User: The target is a HIT domain-containing protein from Gammaproteobacteria: MTTFALDPKLEADTFTIAESECNLLLLMNDVRYPWCILVPKRANTQEIYQLPRAEQIQLLTESSLLAETLMDEFILDKMNIGALGNVVSQLHIHHVGRTTTDDAWPNPVWGHSAAKAYSVKQKTETTRQIAHPHLTELFNFR
The starting design is a 72-residue minibinder: LLSGLKLLERERIRFKDEDGDDVVIIIDTYAIPGGVLLVKTTIKRRKKPDDDDDDGNKYEYTTTTYYKIVLV

Computed backbone of the complex, before any changes:
Amino acid sequence: MTTFALDPKLEADTFTIAESECNLLLLMNDVRYPWCILVPKRANTQEIYQLPRAEQIQLLTESSLLAETLMDEFILDKMNIGALGNVVSQLHIHHVGRTTTDDAWPNPVWGHSAAKAYSVKQKTETTRQIAHPHLTELFNFR
Amino acid sequence: LLSGLKLLERERIRFKDEDGDDVVIIIDTYAIPGGVLLVKTTIKRRKKPDDDDDDGNKYEYTTTTYYKIVLV
């Protein structure tokens, strides 16, 4: 019997701000971007195809709703969405909100420059902004 | 309050206001018994002055929401 546990590096680099039945919702600790991560709550899972079909569909449903919410709430120009598992192999789906004036535009945020951590106040305000009623239908926010 | 309501339509209008700030207006139409509920959310994003953005947070946001019930 294997119990789900969030990868230590993901835990160290993020805040867990909500969870749904199937997934954790993390906020990346980089105030420069509205950057969320969905992590399926299933042990020994590295790739989307390893999830049951129903959970794959639910992941896409939650990912699409998250992306739409971030686009609206932060008035973004684009979402960058990807599963980049070379350092952390646990399946996690990045949702990085981009504007044409952000620090890295038009480059990916990975490898661009050092993250700038949230203050407690900034994290609270950003979390409240993410906690739109459409998301609270599926996610319990902390 | 909106939990369980069926969203029928969402309209989005994005523009810059007279101060150059980015604005999005979202109008959601929900089905309710006897009519619709209209929810108008206005989100304004203001770029902080350069001397206030040294922590990497370039923007401030203001959100206003209005509700209107239209019975048929």
Where do they meet?

Expert: The binder's strands lie against the target's acidic helical residues E68, D72 and E73 and the following stretch, F74 to D77. Other contacts reach target H134 and the loop around T101. Structures and effects on binding all come from computation, with none measured experimentally.

User: What does the binder variant D28H/I43D do?

Expert: Computed binding goes down sharply, and no reliable pose emerges. Binder D28 only grazes target H134, whereas I43 rests against target E73 and I75. An aspartate there plausibly trades nonpolar contact for repulsion, though the two substitutions aren't separated.

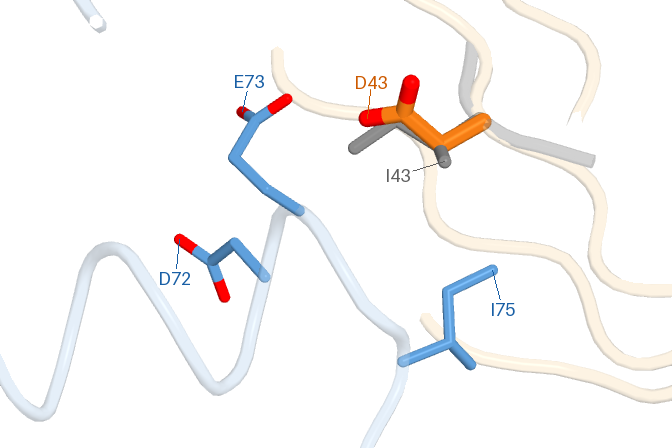
I43D near target D72, E73 and I75, with the old side chain gray, the new one orange and target residues blue. Throughout, dashed lines are the polar contacts of just the one model drawn; the text counts only contacts that most of the models share.

User: And E9S/V24A?

Expert: Predicted affinity is higher, so this becomes the parent sequence. Binder position 9 has no lasting target contact either way, and alanine at 24 touches target I75 as valine does. The contacts don't explain the gain.

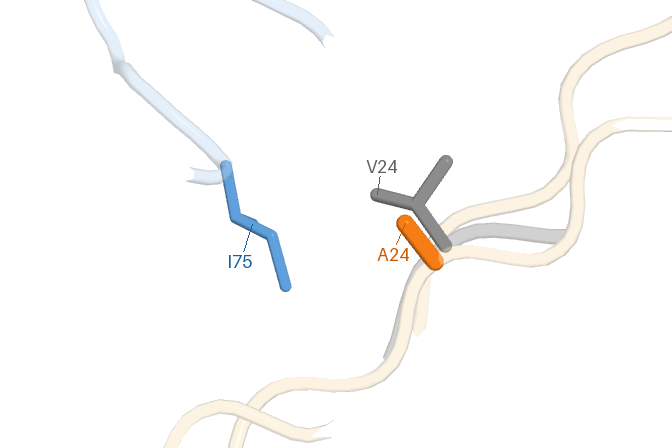
V24A beside target I75.

User: What about K40Q/G56D?

Expert: It underperforms the parent sequence in silico. Binder position 40 stays off the target. G56 brushes target V31, R32 and K116, while aspartate leans on K116. Losing glycine's flexibility may strain this loop.

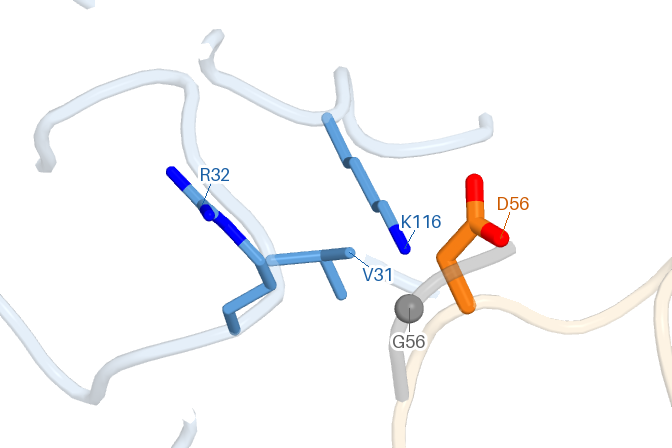
G56D with target V31, R32 and K116.

User: How does D28E/R45L fare?

Expert: It is expected to be a much weaker binder, with no trustworthy pose. Binder D28 is peripheral, but R45 lies against target I75 and hydrogen-bonds to the backbone of F74 and I75. Leucine's side chain cannot form those bonds, a likely cost.

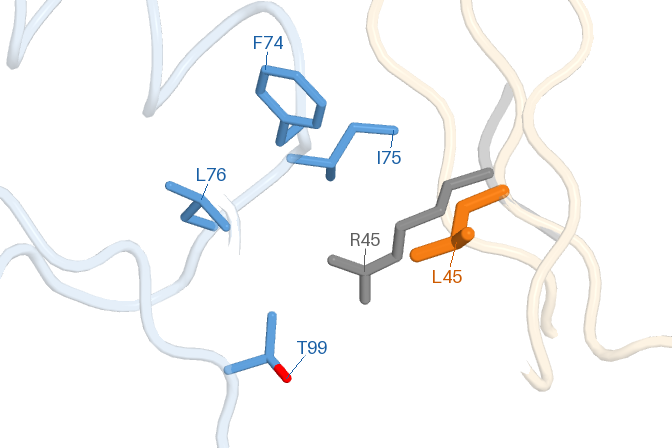
R45L with target F74, I75, L76 and T99.

User: And R45H/N57H?

Expert: Computed binding drops steeply. Binder H57 keeps asparagine's contact with target V31, but H45 hardly reaches target I75, apparently too short to replace arginine's backbone bonds. Binder K58 and Y59 also lose their links to target D103, T99 and T101.

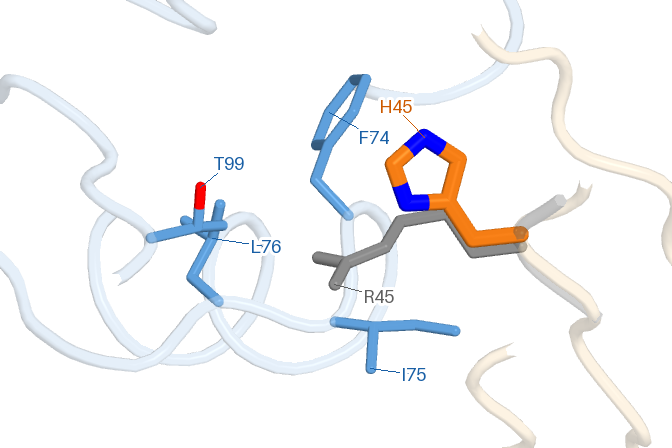
R45H with target F74, I75, L76 and T99.

User: What happens with R12Y/Y61H?

Expert: Predicted affinity is far lower, and the pose is uncertain. Tyrosine cannot reproduce binder R12's salt bridges to target E68 and D72. Histidine is shorter than Y61, which hydrogen-bonds to the target's F74 backbone and rests against F74 and Q129. Either loss could matter.

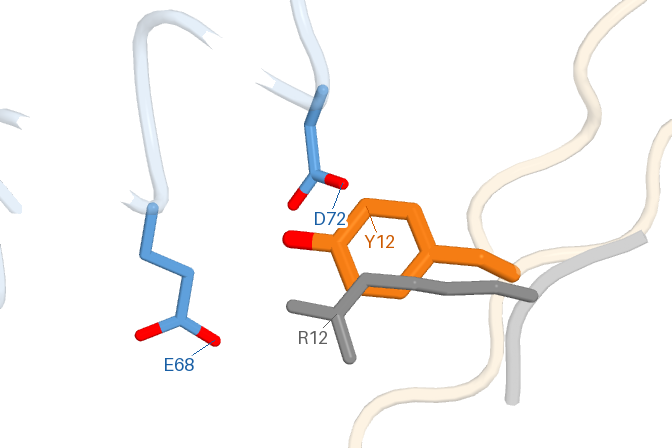
R12Y, laid onto the parent sequence's pose, with target E68 and D72.

User: And L1F/Y61I?

Expert: The pair is predicted to diminish binding greatly. Binder position 1 holds no stable contact. I61 still meets target F74 but loses the hydrogen bond and the Q129 contact, suggesting tyrosine's reach and hydroxyl matter. Binder R14 and R45 also lose bonds to the target backbone.

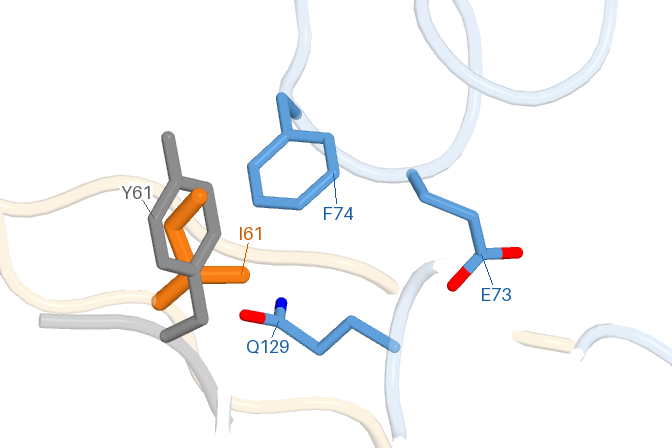
Y61I with target E73, F74 and Q129.

User: What about R12K/A24L?

Expert: Computed binding is essentially unchanged, and the parent sequence stays. Binder K12 keeps the salt bridges to target E68 and D72, so positive charge may suffice there. L24 touches target D72 as well as I75, while binder R10, R14 and Y30 lose polar contacts.

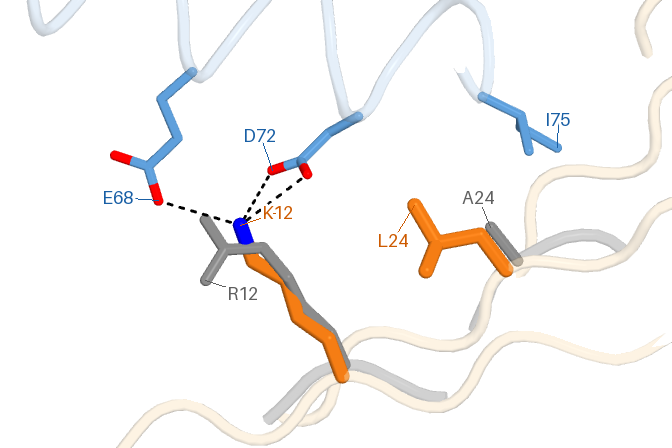
R12K and A24L with target E68, D72 and I75.

User: How does I43H/G56D do?

Expert: Predicted affinity is lower. Binder H43 adds target D72 to isoleucine's contacts with E73 and I75, and D56 forms a salt bridge with target K116. However, binder R10 loses its bridge to target D72, and Y59 its hydrogen bond to T99, perhaps offsetting those additions.

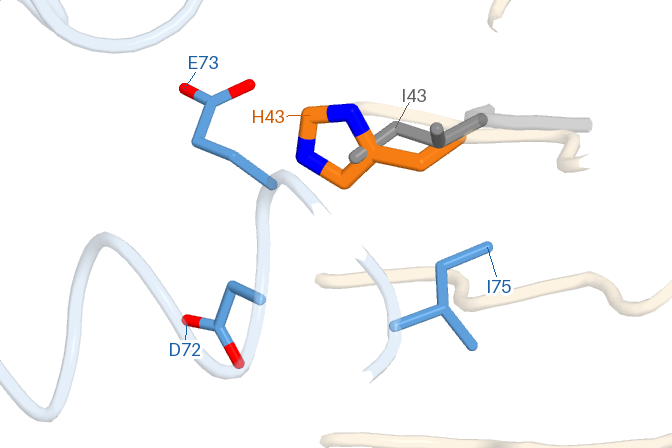
I43H with target D72, E73 and I75.

User: And A24S/R45P?

Expert: Computed binding falls heavily, leaving no dependable pose. Serine puts a polar group beside target I75. Proline removes binder R45's hydrogen bonds to the target backbone and probably distorts its strand too.

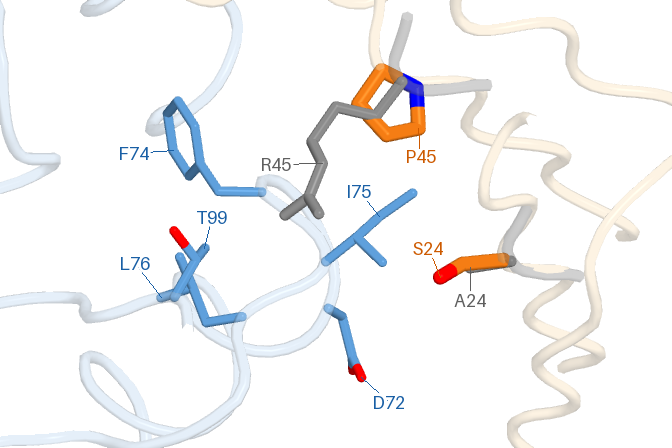
R45P and A24S, laid onto the parent sequence's pose, with target D72, F74, I75, L76 and T99.

User: What does R14L/K58L do?

Expert: It badly underperforms in silico. Binder R14 lies along target I75, hydrogen-bonds to the I75 and L76 backbone and pairs with D77; leucine only skims them. Binder L58 gives up lysine's links to target T101 and D103 and touches K121. The pose shifts, with binder R12 leaving target E68 for M71 and L76.

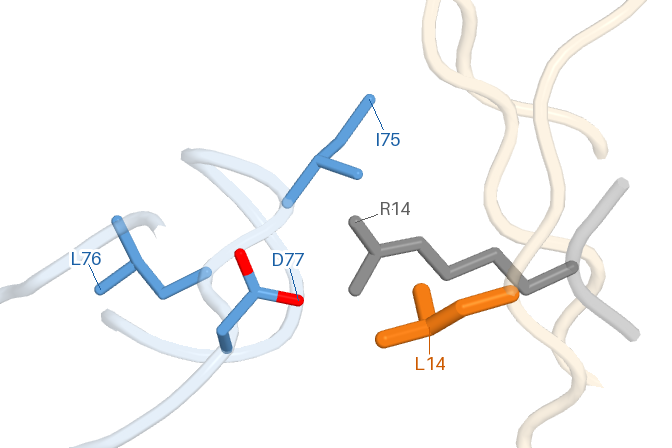
R14L with target I75, L76 and D77.

User: And R14V/D55H?

Expert: This is expected to be a far weaker binder. Binder V14 scarcely meets target I75, and H55 loses aspartate's hydrogen bond to target Q122. The pose moves again, with binder R12 turning to target M71 and L76, which suggests R14 helps position the strands.

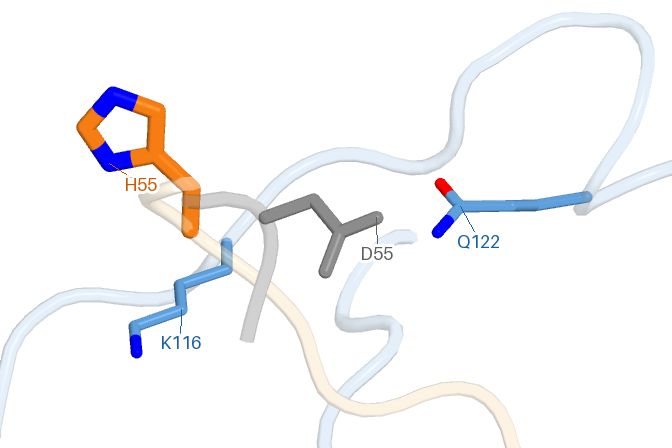
D55H with target K116 and Q122.

User: What about L2V/L7F?

Expert: These substitutions are predicted to boost binding and join the parent sequence. The leucines only brush target E137 and H134, whereas binder V2 settles against target P133 and F7 against H134. Both target rings plausibly welcome nonpolar partners. Binder R10 also swaps its bridge to target E68 for a hydrogen bond to H132.

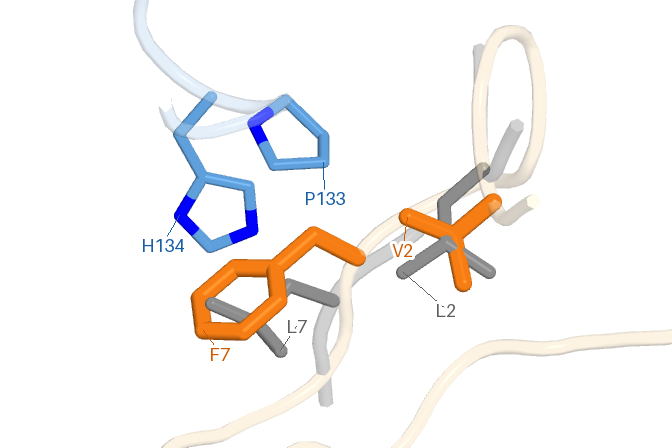
L2V and L7F with target P133 and H134.

User: How does R14S/I43V fare?

Expert: Computed binding goes down a long way. Binder V43 retains the contacts with target E73 and I75, but S14 loses steady contact altogether. Losing arginine's backbone bonds and salt bridge is the likelier cause.

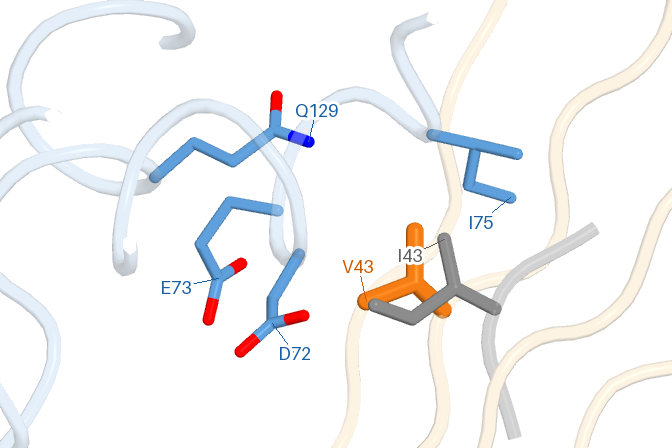
I43V with target D72, E73, I75 and Q129.

User: And R14W/D54G?

Expert: Predicted affinity is much lower. Binder position 54 still hydrogen-bonds to target K116 through its backbone. W14 merely grazes target D72, so bulk seems no substitute for arginine's charge and hydrogen bonding.

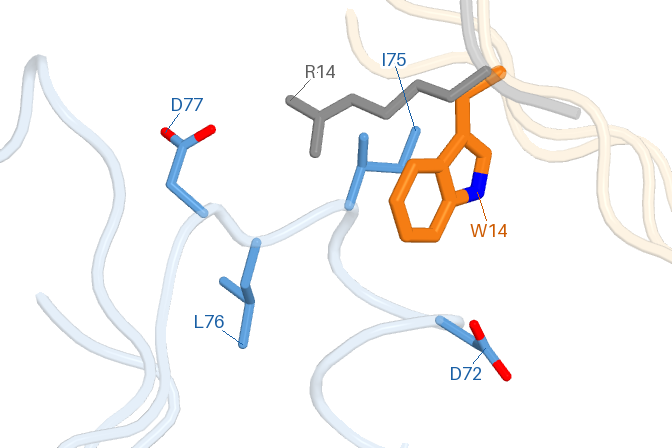
R14W with target D72, I75, L76 and D77.

User: What happens with A24L/K58E?

Expert: It is expected to be a weaker binder. Binder L24 again adds contact with target D72. K58 lies against target D102 and D103, pairing with the latter, but glutamate makes no lasting contact, possibly because it is repelled. Binder V2, G4 and F7 also lose their contacts with target P133, E137 and H134.

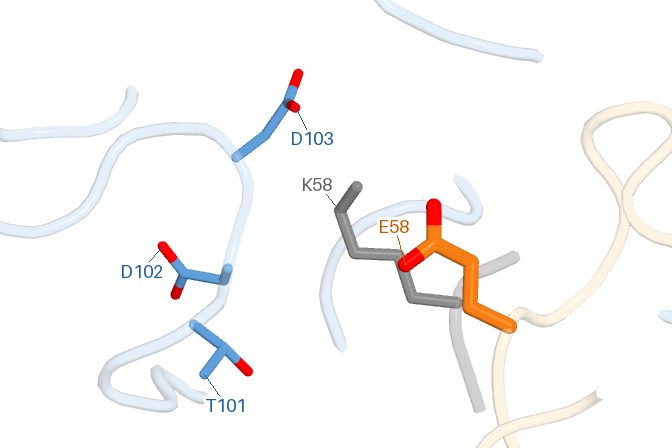
K58E with target T101, D102 and D103.

User: And A24L/R45H?

Expert: It underperforms by a wide margin in silico. Binder L24 touches target D72 and I75, but H45 loses the I75 backbone bond. The pose shifts, and binder V2, G4 and F7 let go. Since A24L appears in a neutral variant, R45H is the stronger suspect.

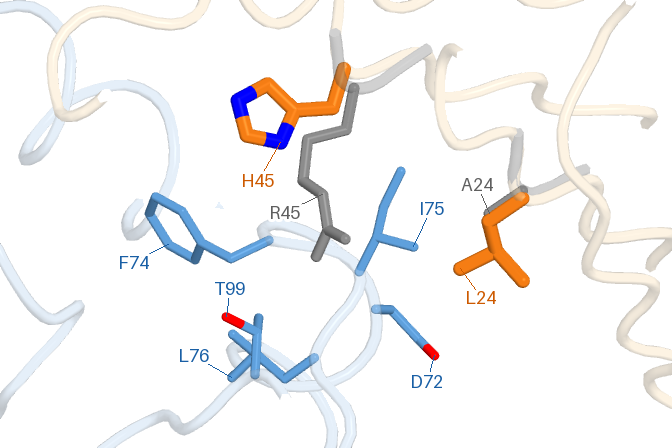
R45H and A24L with target D72, F74, I75, L76 and T99.

User: What does N57A/K58P do?

Expert: Computed binding goes up, making this the parent sequence. Binder position 57 moves from target V31 to Q122, and P58 abandons the D103 salt bridge to rest against target R32. Binder K47 gains contact with target T101. Proline may stiffen the loop usefully, but neither substitution can be credited alone.

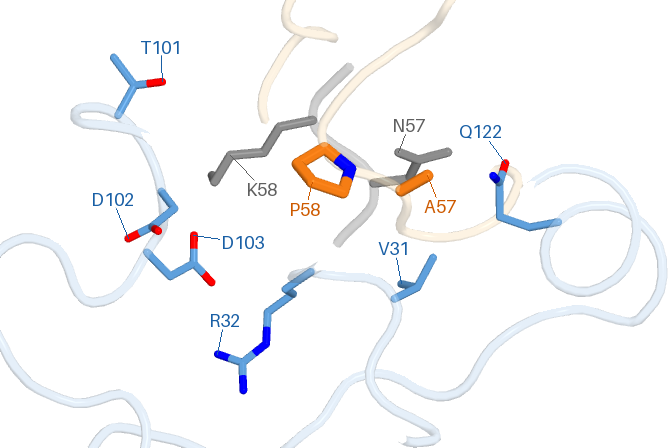
K58P and N57A with target V31, R32, T101, D102, D103 and Q122.

User: And K44R/K47I?

Expert: The pair is predicted to diminish binding. Binder position 44, previously off the target, now touches target I75 and forms a salt bridge with E73, while I47 loses lysine's contact with target T101. Binder R46 gains contacts, but V2, G4 and I43 lose theirs with target P133, E137 and E73, which may outweigh the gains.

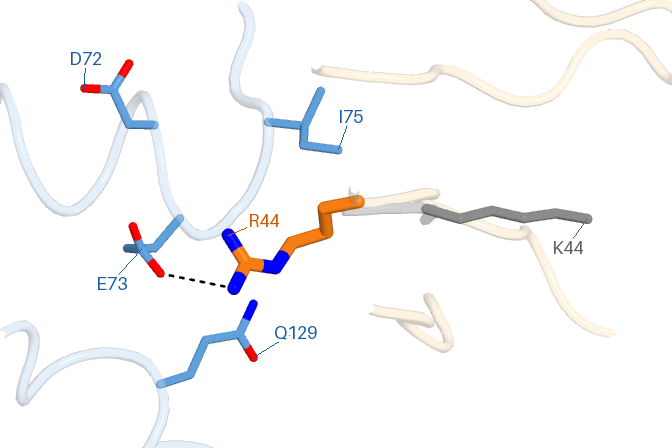
K44R with target D72, E73, I75 and Q129.

User: Which design comes out best overall?

Expert: The one carrying L2V/L7F/E9S/V24A/N57A/K58P, with far higher predicted affinity than the start and a confidently modelled interface: LVSGLKFLSRERIRFKDEDGDDVAIIIDTYAIPGGVLLVKTTIKRRKKPDDDDDDGAPYEYTTTTYYKIVLV

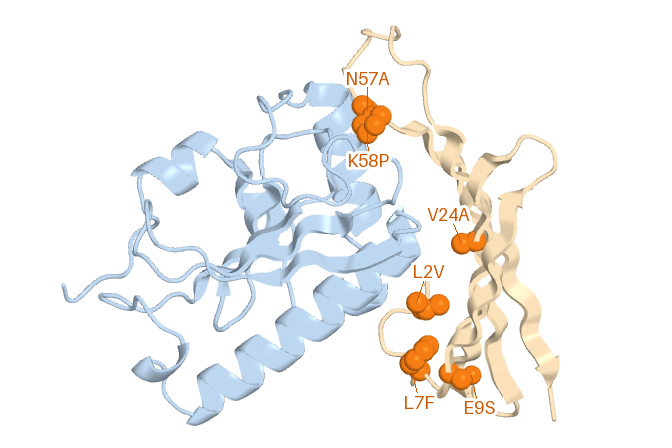
The final complex, with the target pale blue, the binder pale orange and side chains that differ from the start as orange spheres.

User: So what does this target want from a binder?

Expert: The predictions favor long, positively charged side chains facing its acidic residues and exposed backbone. That means arginine at binder 14 for target L76 and D77, arginine at 45 for the I75 backbone, and arginine or perhaps lysine at 12 for E68 and D72. Around these, they favor nonpolar contact with target I75 from binder A24 and I43, and tyrosine at 61 against target F74.

At the edges, they favor binder V2 and F7 against target P133 and H134, and A57 with P58 near target Q122 and R32. They disfavor replacing R14, R45 or Y61, putting acids at binder 43, 56 or 58, and adding a salt bridge at the expense of existing contacts. Because the substitutions all come in pairs, each single-position preference remains an inference.